Interviewer: The target is a YlxR family protein from Actinomycetes.

Its sequence is: MVIRTCVGCRQRADKSTLVRVVARREGTEWSVLPDARGTLPGRGAYLHPSPECLDLAIRRRAFGRALRVEGRLTTDALGALFAQNQDQST

The starting minibinder is: GREEEERFLRLKWNKNLFLLKVAVRTGDEGALKDYMRKLRRIYRKLKRVSRNRRLIRRQLRRFRRVYKKGKKNPKLRRVVERFLKSQ

Predicted structure:
Amino acid sequence: MVIRTCVGCRQRADKSTLVRVVARREGTEWSVLPDARGTLPGRGAYLHPSPECLDLAIRRRAFGRALRVEGRLTTDALGALFAQNQDQST
Amino acid sequence: GREEEERFLRLKWNKNLFLLKVAVRTGDEGALKDYMRKLRRIYRKLKRVSRNRRLIRRQLRRFRRVYKKGKKNPKLRRVVERFLKSQ
Repeated sequence: MVIRTCVGCRQRADKSTLVRVVARREGTEWSVLPDARGTLPGRGAYLHPSPECLDLAIRRRAFGRALRVEGRLTTDALGALFAQNQDQST
Repeated sequence: GREEEERFLRLKWNKNLFLLKVAVRTGDEGALKDYMRKLRRIYRKLKRVSRNRRLIRRQLRRFRRVYKKGKKNPKLRRVVERFLKSQ
């Protein structure tokens, strides 16, 4: 059993329930990307794959600190994976 | 207890389903195969533990939605089809 802390909700959880994310330089900014194989180099952070935990991490500005990157950071790639439904009902 | 085991299995399911989506999006055959096997194992455990048929049906629908996207990618289609036949 390997325990990691979710960067969103700050709860300790079994690593098997968390997604590793890393930062990748893309032009003038960093992009937060999921590490599907767990093999991407660099510092990682762990996140429950839920919109709630993503929102918490964004509001707390947790990715920059956890991933140890300076400068502009986008989470658009992660957000797109949660927003794969066609249209939403209001 | 059963409630704790079910909750843990649901969290593992959510992680592995999310990573299956990533594998489909990136065209990664190896990852796709690995996560489909993991999801099958988790599904079997959930069926034994959970009395919630609505939960089970919902998880199956989510799984089918993802692998159907995989079938649209020629690189992934054979892997998905072979997996489905290996029941």

Designer: Every structure and effect on binding here is a computed estimate, and none has been measured.

Interviewer: The first step swaps the binder's F to R at position 18. Does that raise, lower or preserve binding?

Designer: It lowers predicted binding sharply. F18, on the first helix, rests against the target's V19, P49, L81 and F82. With arginine, no reliable bound arrangement emerges, probably because a charged group is poorly suited to that greasy patch. The starting design remains the reference.

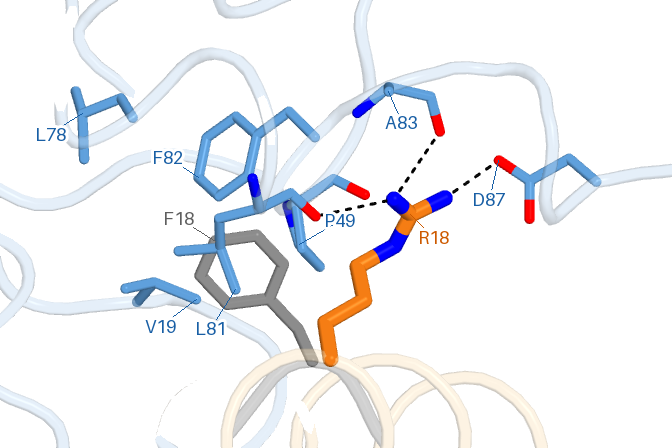
F to R at position 18 near target V19, P49, L81 and F82, with the old side chain gray, the new one orange and the target's residues blue. Dashes in these pictures mark polar contacts in a single prediction; the description keeps to bonds found in a majority of the models.

Interviewer: Is the variant with K to Y at position 15 a stronger binder?

Designer: No, it's predicted to be far weaker. The binder's K15 lies along target S16, T17 and L18 and hydrogen-bonds to the backbone of the target's K15 and L18. Tyrosine leaves the placement uncertain. A rigid ring presumably can't reach backbone oxygens as a flexible, positively tipped chain can.

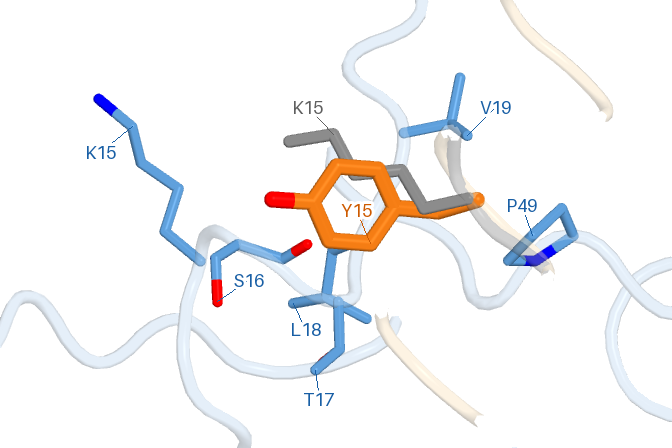
K to Y at position 15, laid onto the reference pose, beside target K15 through L18.

Interviewer: Do F to H at position 8, K to Y at 12 and K to F at 15 together reduce affinity?

Designer: Yes, predicted affinity falls steeply. These first-helix residues cover the target's D14 through L18, and the variant finds no convincing fit. Another ring at 15 is a suspect, but the three swaps can't be separated.

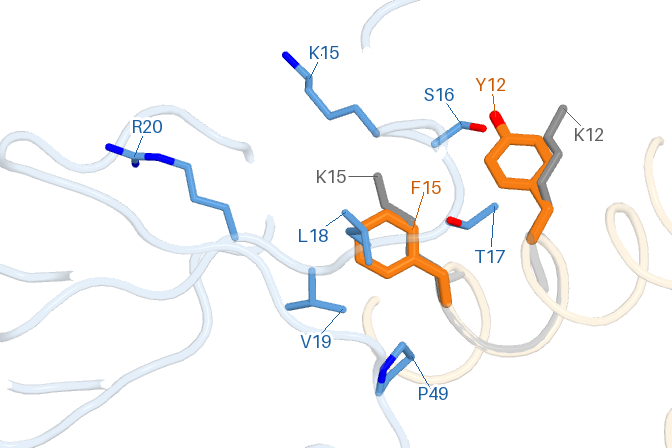
K to F at position 15 and K to Y at 12, laid onto the reference pose, near target K15 through R20.

Interviewer: If a variant with F to Y at position 8, K to E at 21 and V to A at 22 were built, would it beat the reference?

Designer: Probably not; it's expected to fall far short. Y8 adds hydrogen bonds to target D14 and S16, and E21 settles against target L81. But A22 keeps only L81, where valine also reached the target's P34. Lost nonpolar contact or the reversed charge at 21 may outweigh the new bonds.

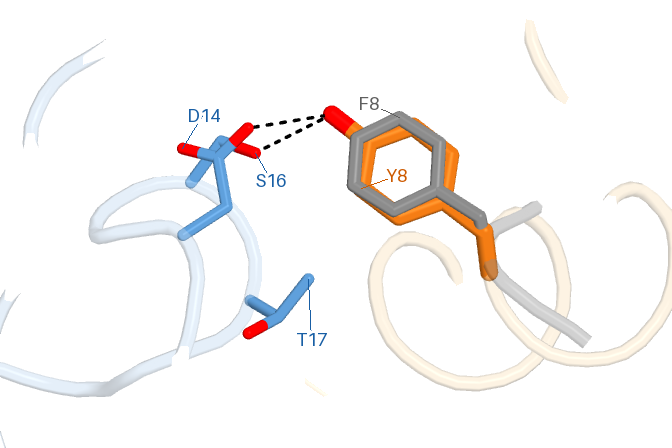
F to Y at position 8, with target D14, S16 and T17.

Interviewer: Following D to W at position 28, how does the binder compare?

Designer: It's modelled to bind much worse than the reference. D28, in the loop after the first helix, forms a salt bridge with target R37. Tryptophan merely leans on that arginine. Losing the charge pair, adding bulk to the loop, or both could be responsible.

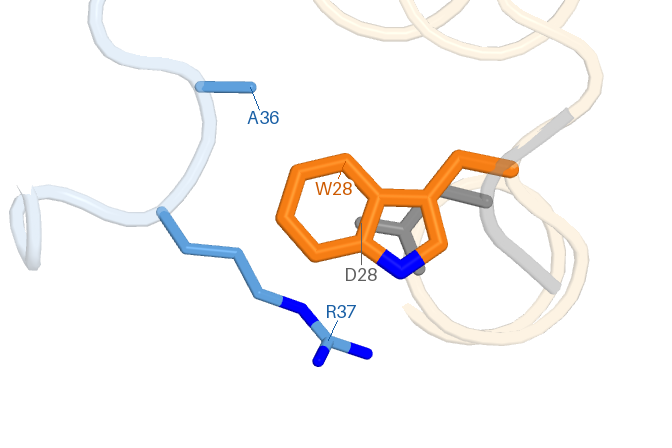
D to W at position 28, beside target A36 and R37.

Interviewer: With F to N at position 8, K to H at 15 and V to I at 22, does it hold on more tightly?

Designer: Seemingly not; its predicted grip loosens greatly, and no dependable complex forms. The swaps disturb the first helix at target D14, around L18, and at P34 and L81. A ring at 15 again accompanies a loss, though it isn't isolated here.

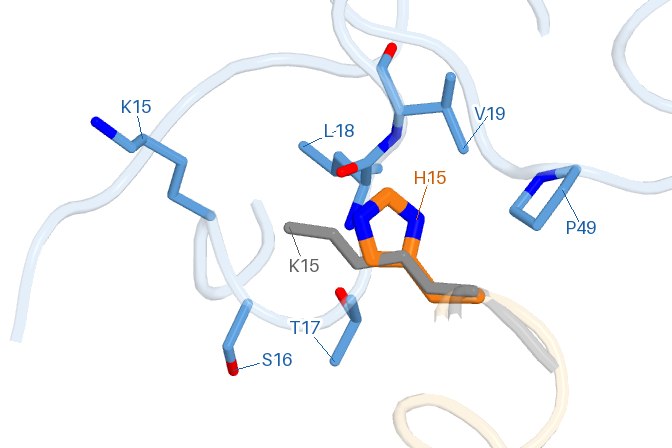
K to H at position 15, laid onto the reference pose, near target K15 through V19.

Interviewer: What do F to V at position 8, L to I at 19 and K to R at 69 do to binding?

Designer: They lower it, in the prediction. V8 no longer reaches target D14 and T17, and R69, on the third helix, gives up a faint touch on target Q84. I19 still meets the target's V19 and A36, but the binder's K15 loses a backbone hydrogen bond. Any of these could contribute.

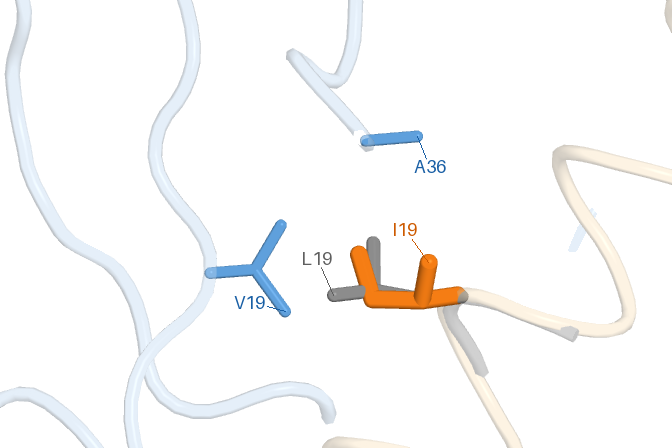
L to I at position 19, with target V19 and A36.

Interviewer: Do N to K at position 14, K to F at 21 and D to M at 28 make a stronger binder?

Designer: No, a much weaker one is predicted. K14 only grazes the target, while F21 gains contact with its L81, Q84 and N85. M28 trades the salt bridge to target R37 for contact with A36. That echoes the earlier loss at 28, without singling it out.

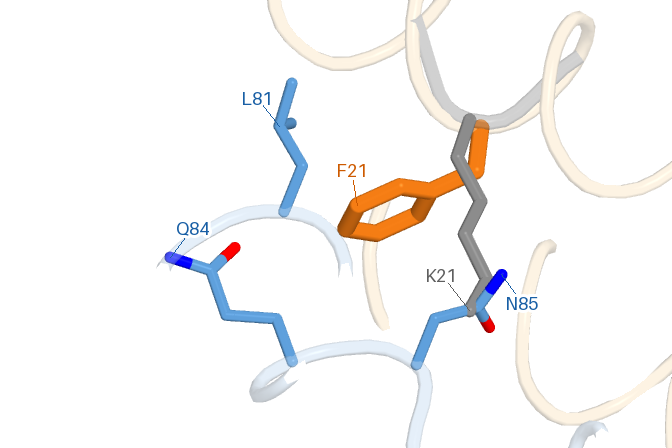
K to F at position 21, with target L81, Q84 and N85.

Interviewer: Does L to Y at position 19 reduce affinity?

Designer: No, computed affinity seems steady. Tyrosine keeps leucine's contacts with target V19 and A36, adds D35 and hydrogen-bonds to the backbone of R20. Meanwhile the binder's K15 exchanges its original backbone bonds for one to target S16. Gains and losses may cancel, and the reference keeps leucine.

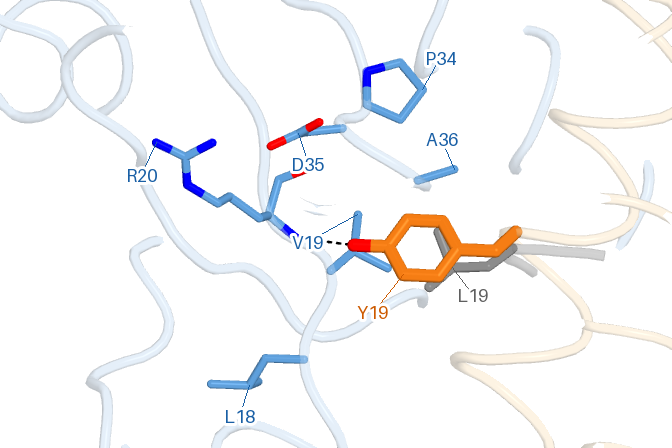
L to Y at position 19, among target V19, R20, D35 and A36.

Interviewer: Would L to E at position 11, K to R at 21 and R to Q at 25 beat the reference?

Designer: Probably not; they're expected to be even. E11 touches target T17 as leucine does. R21 hydrogen-bonds to target N85 and Q25 rests on L81, while the binder's L19 slips off target V19. These first-helix positions appear to tolerate polar swaps, but none is kept.

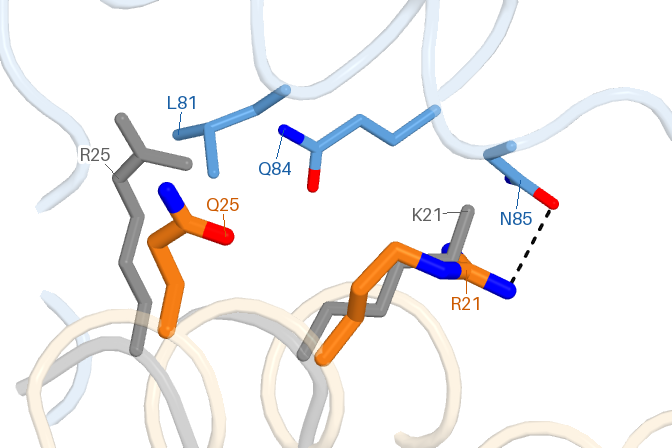
K to R at position 21 and R to Q at 25, near target L81, Q84 and N85.

Interviewer: How does the binder compare after L to Q at position 11, F to Y at 18 and Y to N at 35?

Designer: It's predicted to bind comparably, so the reference stands. Q11 stays on target T17. Y18 keeps the ring in the nonpolar patch and adds a hydrogen bond to the backbone of target L78. N35, on the second helix, loses tyrosine's bond to the backbone of target A36. The D28 salt bridge goes too, so its loss can apparently be offset.

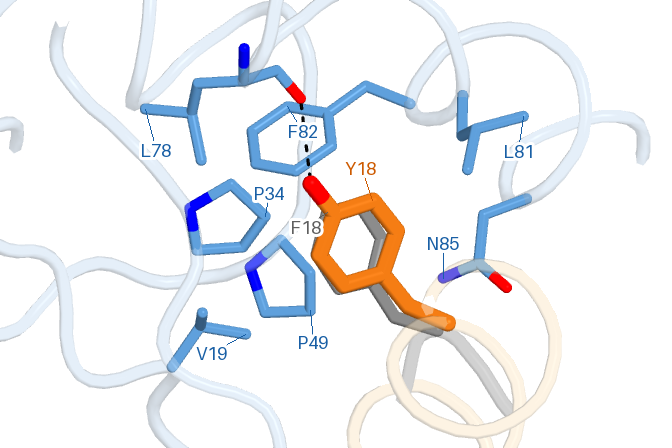
F to Y at position 18, among target V19, P34, P49, L78, L81 and F82.

Interviewer: Does the variant with L to G at position 11 hold on more tightly?

Designer: Seemingly yes, by the prediction, and it becomes the reference. Leucine lies against target T17, whereas glycine hardly reaches it, and the binder's L19 also loses contact with target V19. The contacts don't explain the gain. Perhaps removing the side chain lets the helix sit more comfortably.

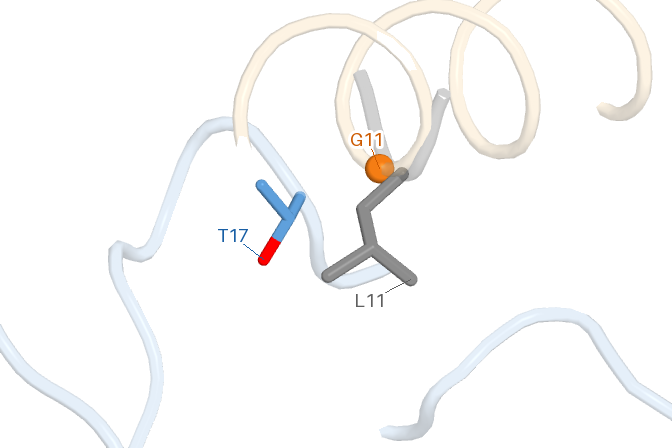
L to G at position 11, beside target T17.

Interviewer: Does G to S at position 11 raise, lower or preserve binding?

Designer: It lowers predicted binding, so glycine stays. Serine restores contact with target T17, and the binder's L19 regains target V19. More contact again brings no benefit, which suggests this spot is best left without a side chain.

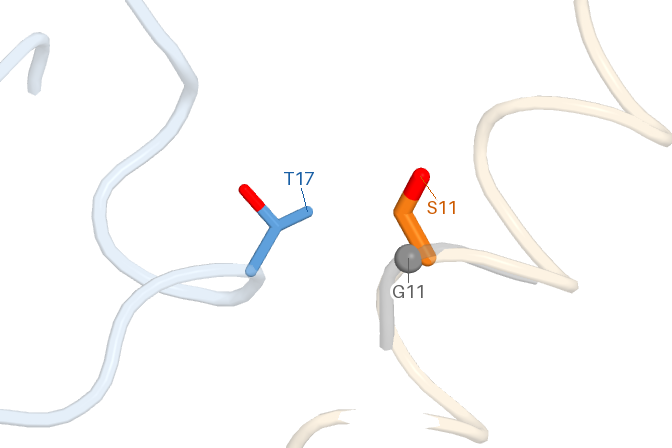
G to S at position 11, beside target T17.

Interviewer: Is a variant with K to R at position 15, A to V at 31 and I to L at 56 stronger?

Designer: Yes, it's predicted to be stronger, and all three swaps enter the reference. R15 still lies along target S16 through L18 and keeps the backbone bond to L18, though not the one to the target's K15. On the second helix, V31 fits against target A36 and R37, where alanine only brushed R37, and the binder's V22 now reaches A36 too. L56, on the third helix, makes no lasting contact. Snugger packing around A36 is plausible, but no swap can take the credit alone.

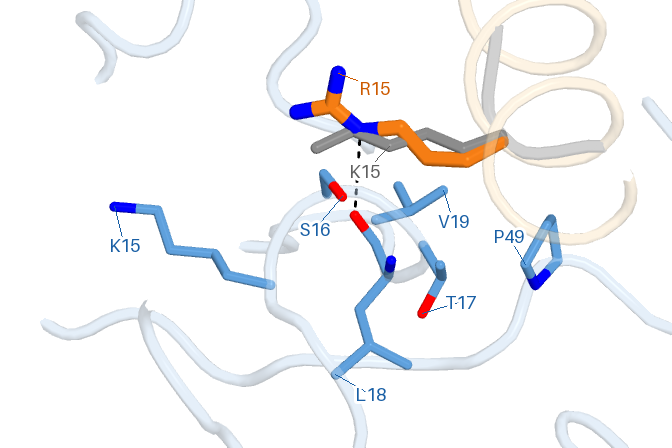
K to R at position 15, along target K15 through V19.

Interviewer: Does K to V at position 69 reduce affinity?

Designer: Yes, predicted affinity decreases. In the current reference, K69 hydrogen-bonds to the backbone of target Q84. Valine is short, has no side-chain donor and loses touch with the target, which likely explains the drop. Lysine stays.

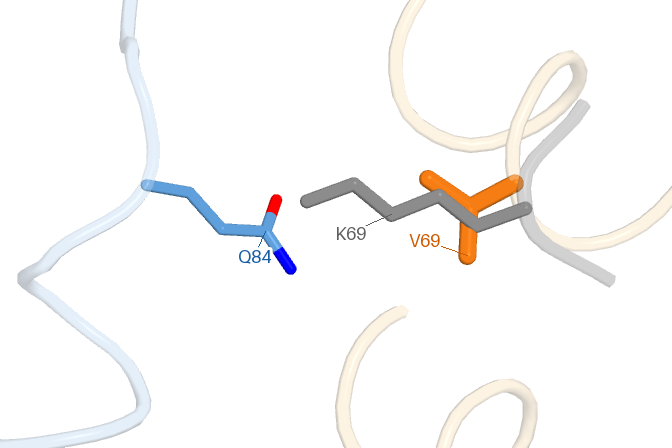
K to V at position 69, near target Q84.

Interviewer: If F to L at position 8, K to R at 12 and R to Y at 15 were built together, would that beat the reference?

Designer: Probably not; it's expected to trail badly. The reference residues line the target's D14 through L18, and the variant has no trustworthy placement. Tyrosine at 15 does similar harm alone in the starting design, making it the likeliest cause.

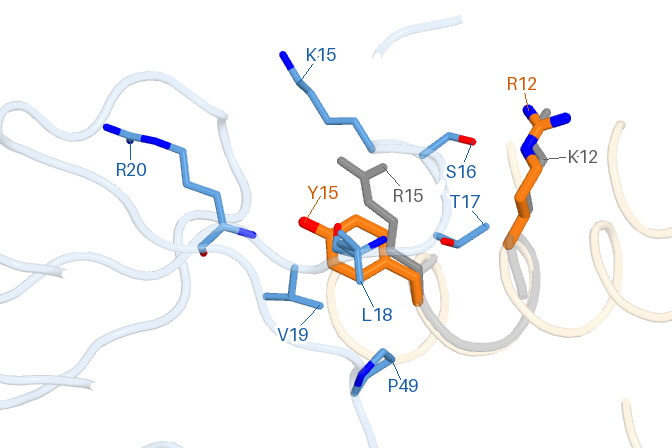
R to Y at position 15 and K to R at 12, laid onto the reference pose, near target K15 through R20.

Interviewer: Following L to V at position 19, how does binding compare?

Designer: It's modelled as far worse than the reference. Leucine reaches the target's V19 and A36, while with valine the complex is no longer well defined. Valine is shorter and branches next to the backbone, which helices tend to dislike. That fits the tolerance for tyrosine, and the decline in the variant carrying the similarly branched isoleucine.

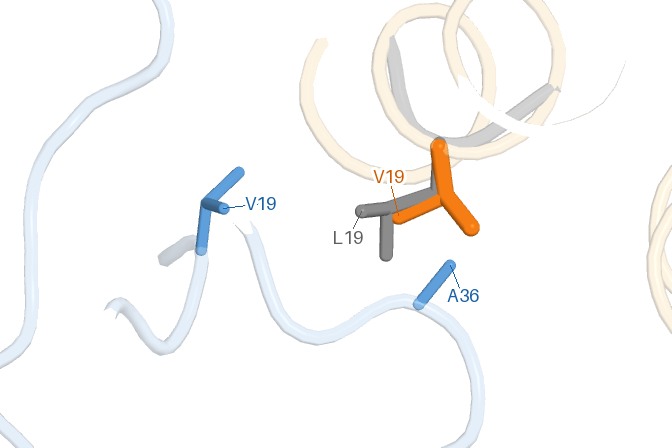
L to V at position 19, laid onto the reference pose, with target V19 and A36.

Interviewer: With L to K at position 19, R to K at 58 and R to S at 61, does it grip more tightly?

Designer: Seemingly not; the predicted hold is much looser, with no clear bound arrangement. Lysine brings a charge to the nonpolar contact at 19. On the third helix, the swaps replace R58, which hydrogen-bonds to target S89, and R61, which pairs with target D87. Their separate costs are unknown.

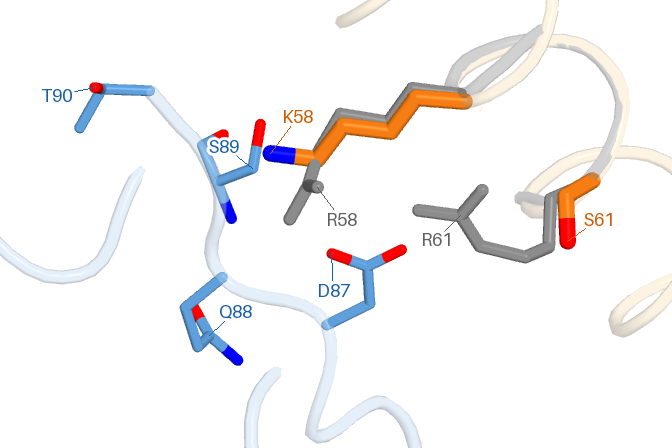
R to K at position 58 and R to S at 61, laid onto the reference pose, near target D87 through T90.

Interviewer: Which design comes out best overall?

Designer: The one carrying L to G at position 11, K to R at 15, A to V at 31 and I to L at 56. It's predicted to bind far better than the start, with a confidently modelled interface.

Its sequence is: GREEEERFLRGKWNRNLFLLKVAVRTGDEGVLKDYMRKLRRIYRKLKRVSRNRRLLRRQLRRFRRVYKKGKKNPKLRRVVERFLKSQ

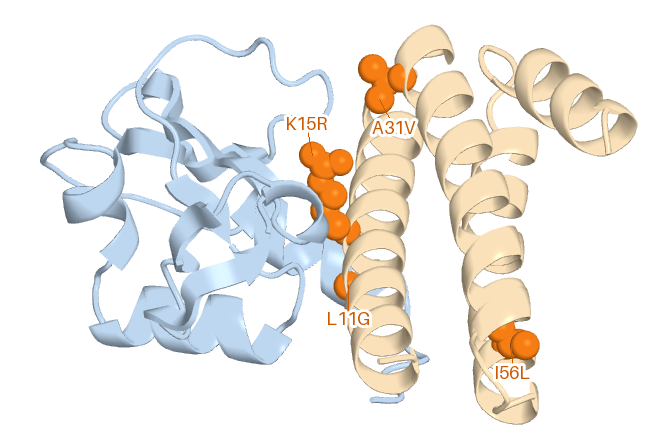
The final complex, with the target pale blue, the binder pale orange and the side chains that differ from the start as orange spheres.

Interviewer: What does this target want from a binder?

Designer: The predictions favor a first helix with an aromatic ring at 18, set against target V19, P49, L78, L81 and F82. They favor lysine or arginine at 15 to reach the backbone of target L18, leucine or possibly tyrosine at 19, and glycine at 11. F8, V22 and V31 supply further packing in the best design, though none is tested alone.

Around that core, they favor aspartate at 28 facing target R37 and lysine at 69 for the backbone of target Q84. The binder's R58, R61 and R65 also meet the target's tail at D87 and S89, with less evidence for their individual worth.

They argue against rings at 15, arginine at 18, valine and perhaps lysine at 19, and bulky uncharged residues at 28. Extra contacts alone don't ensure better predicted binding, and beside target T17 the smallest residue fares best.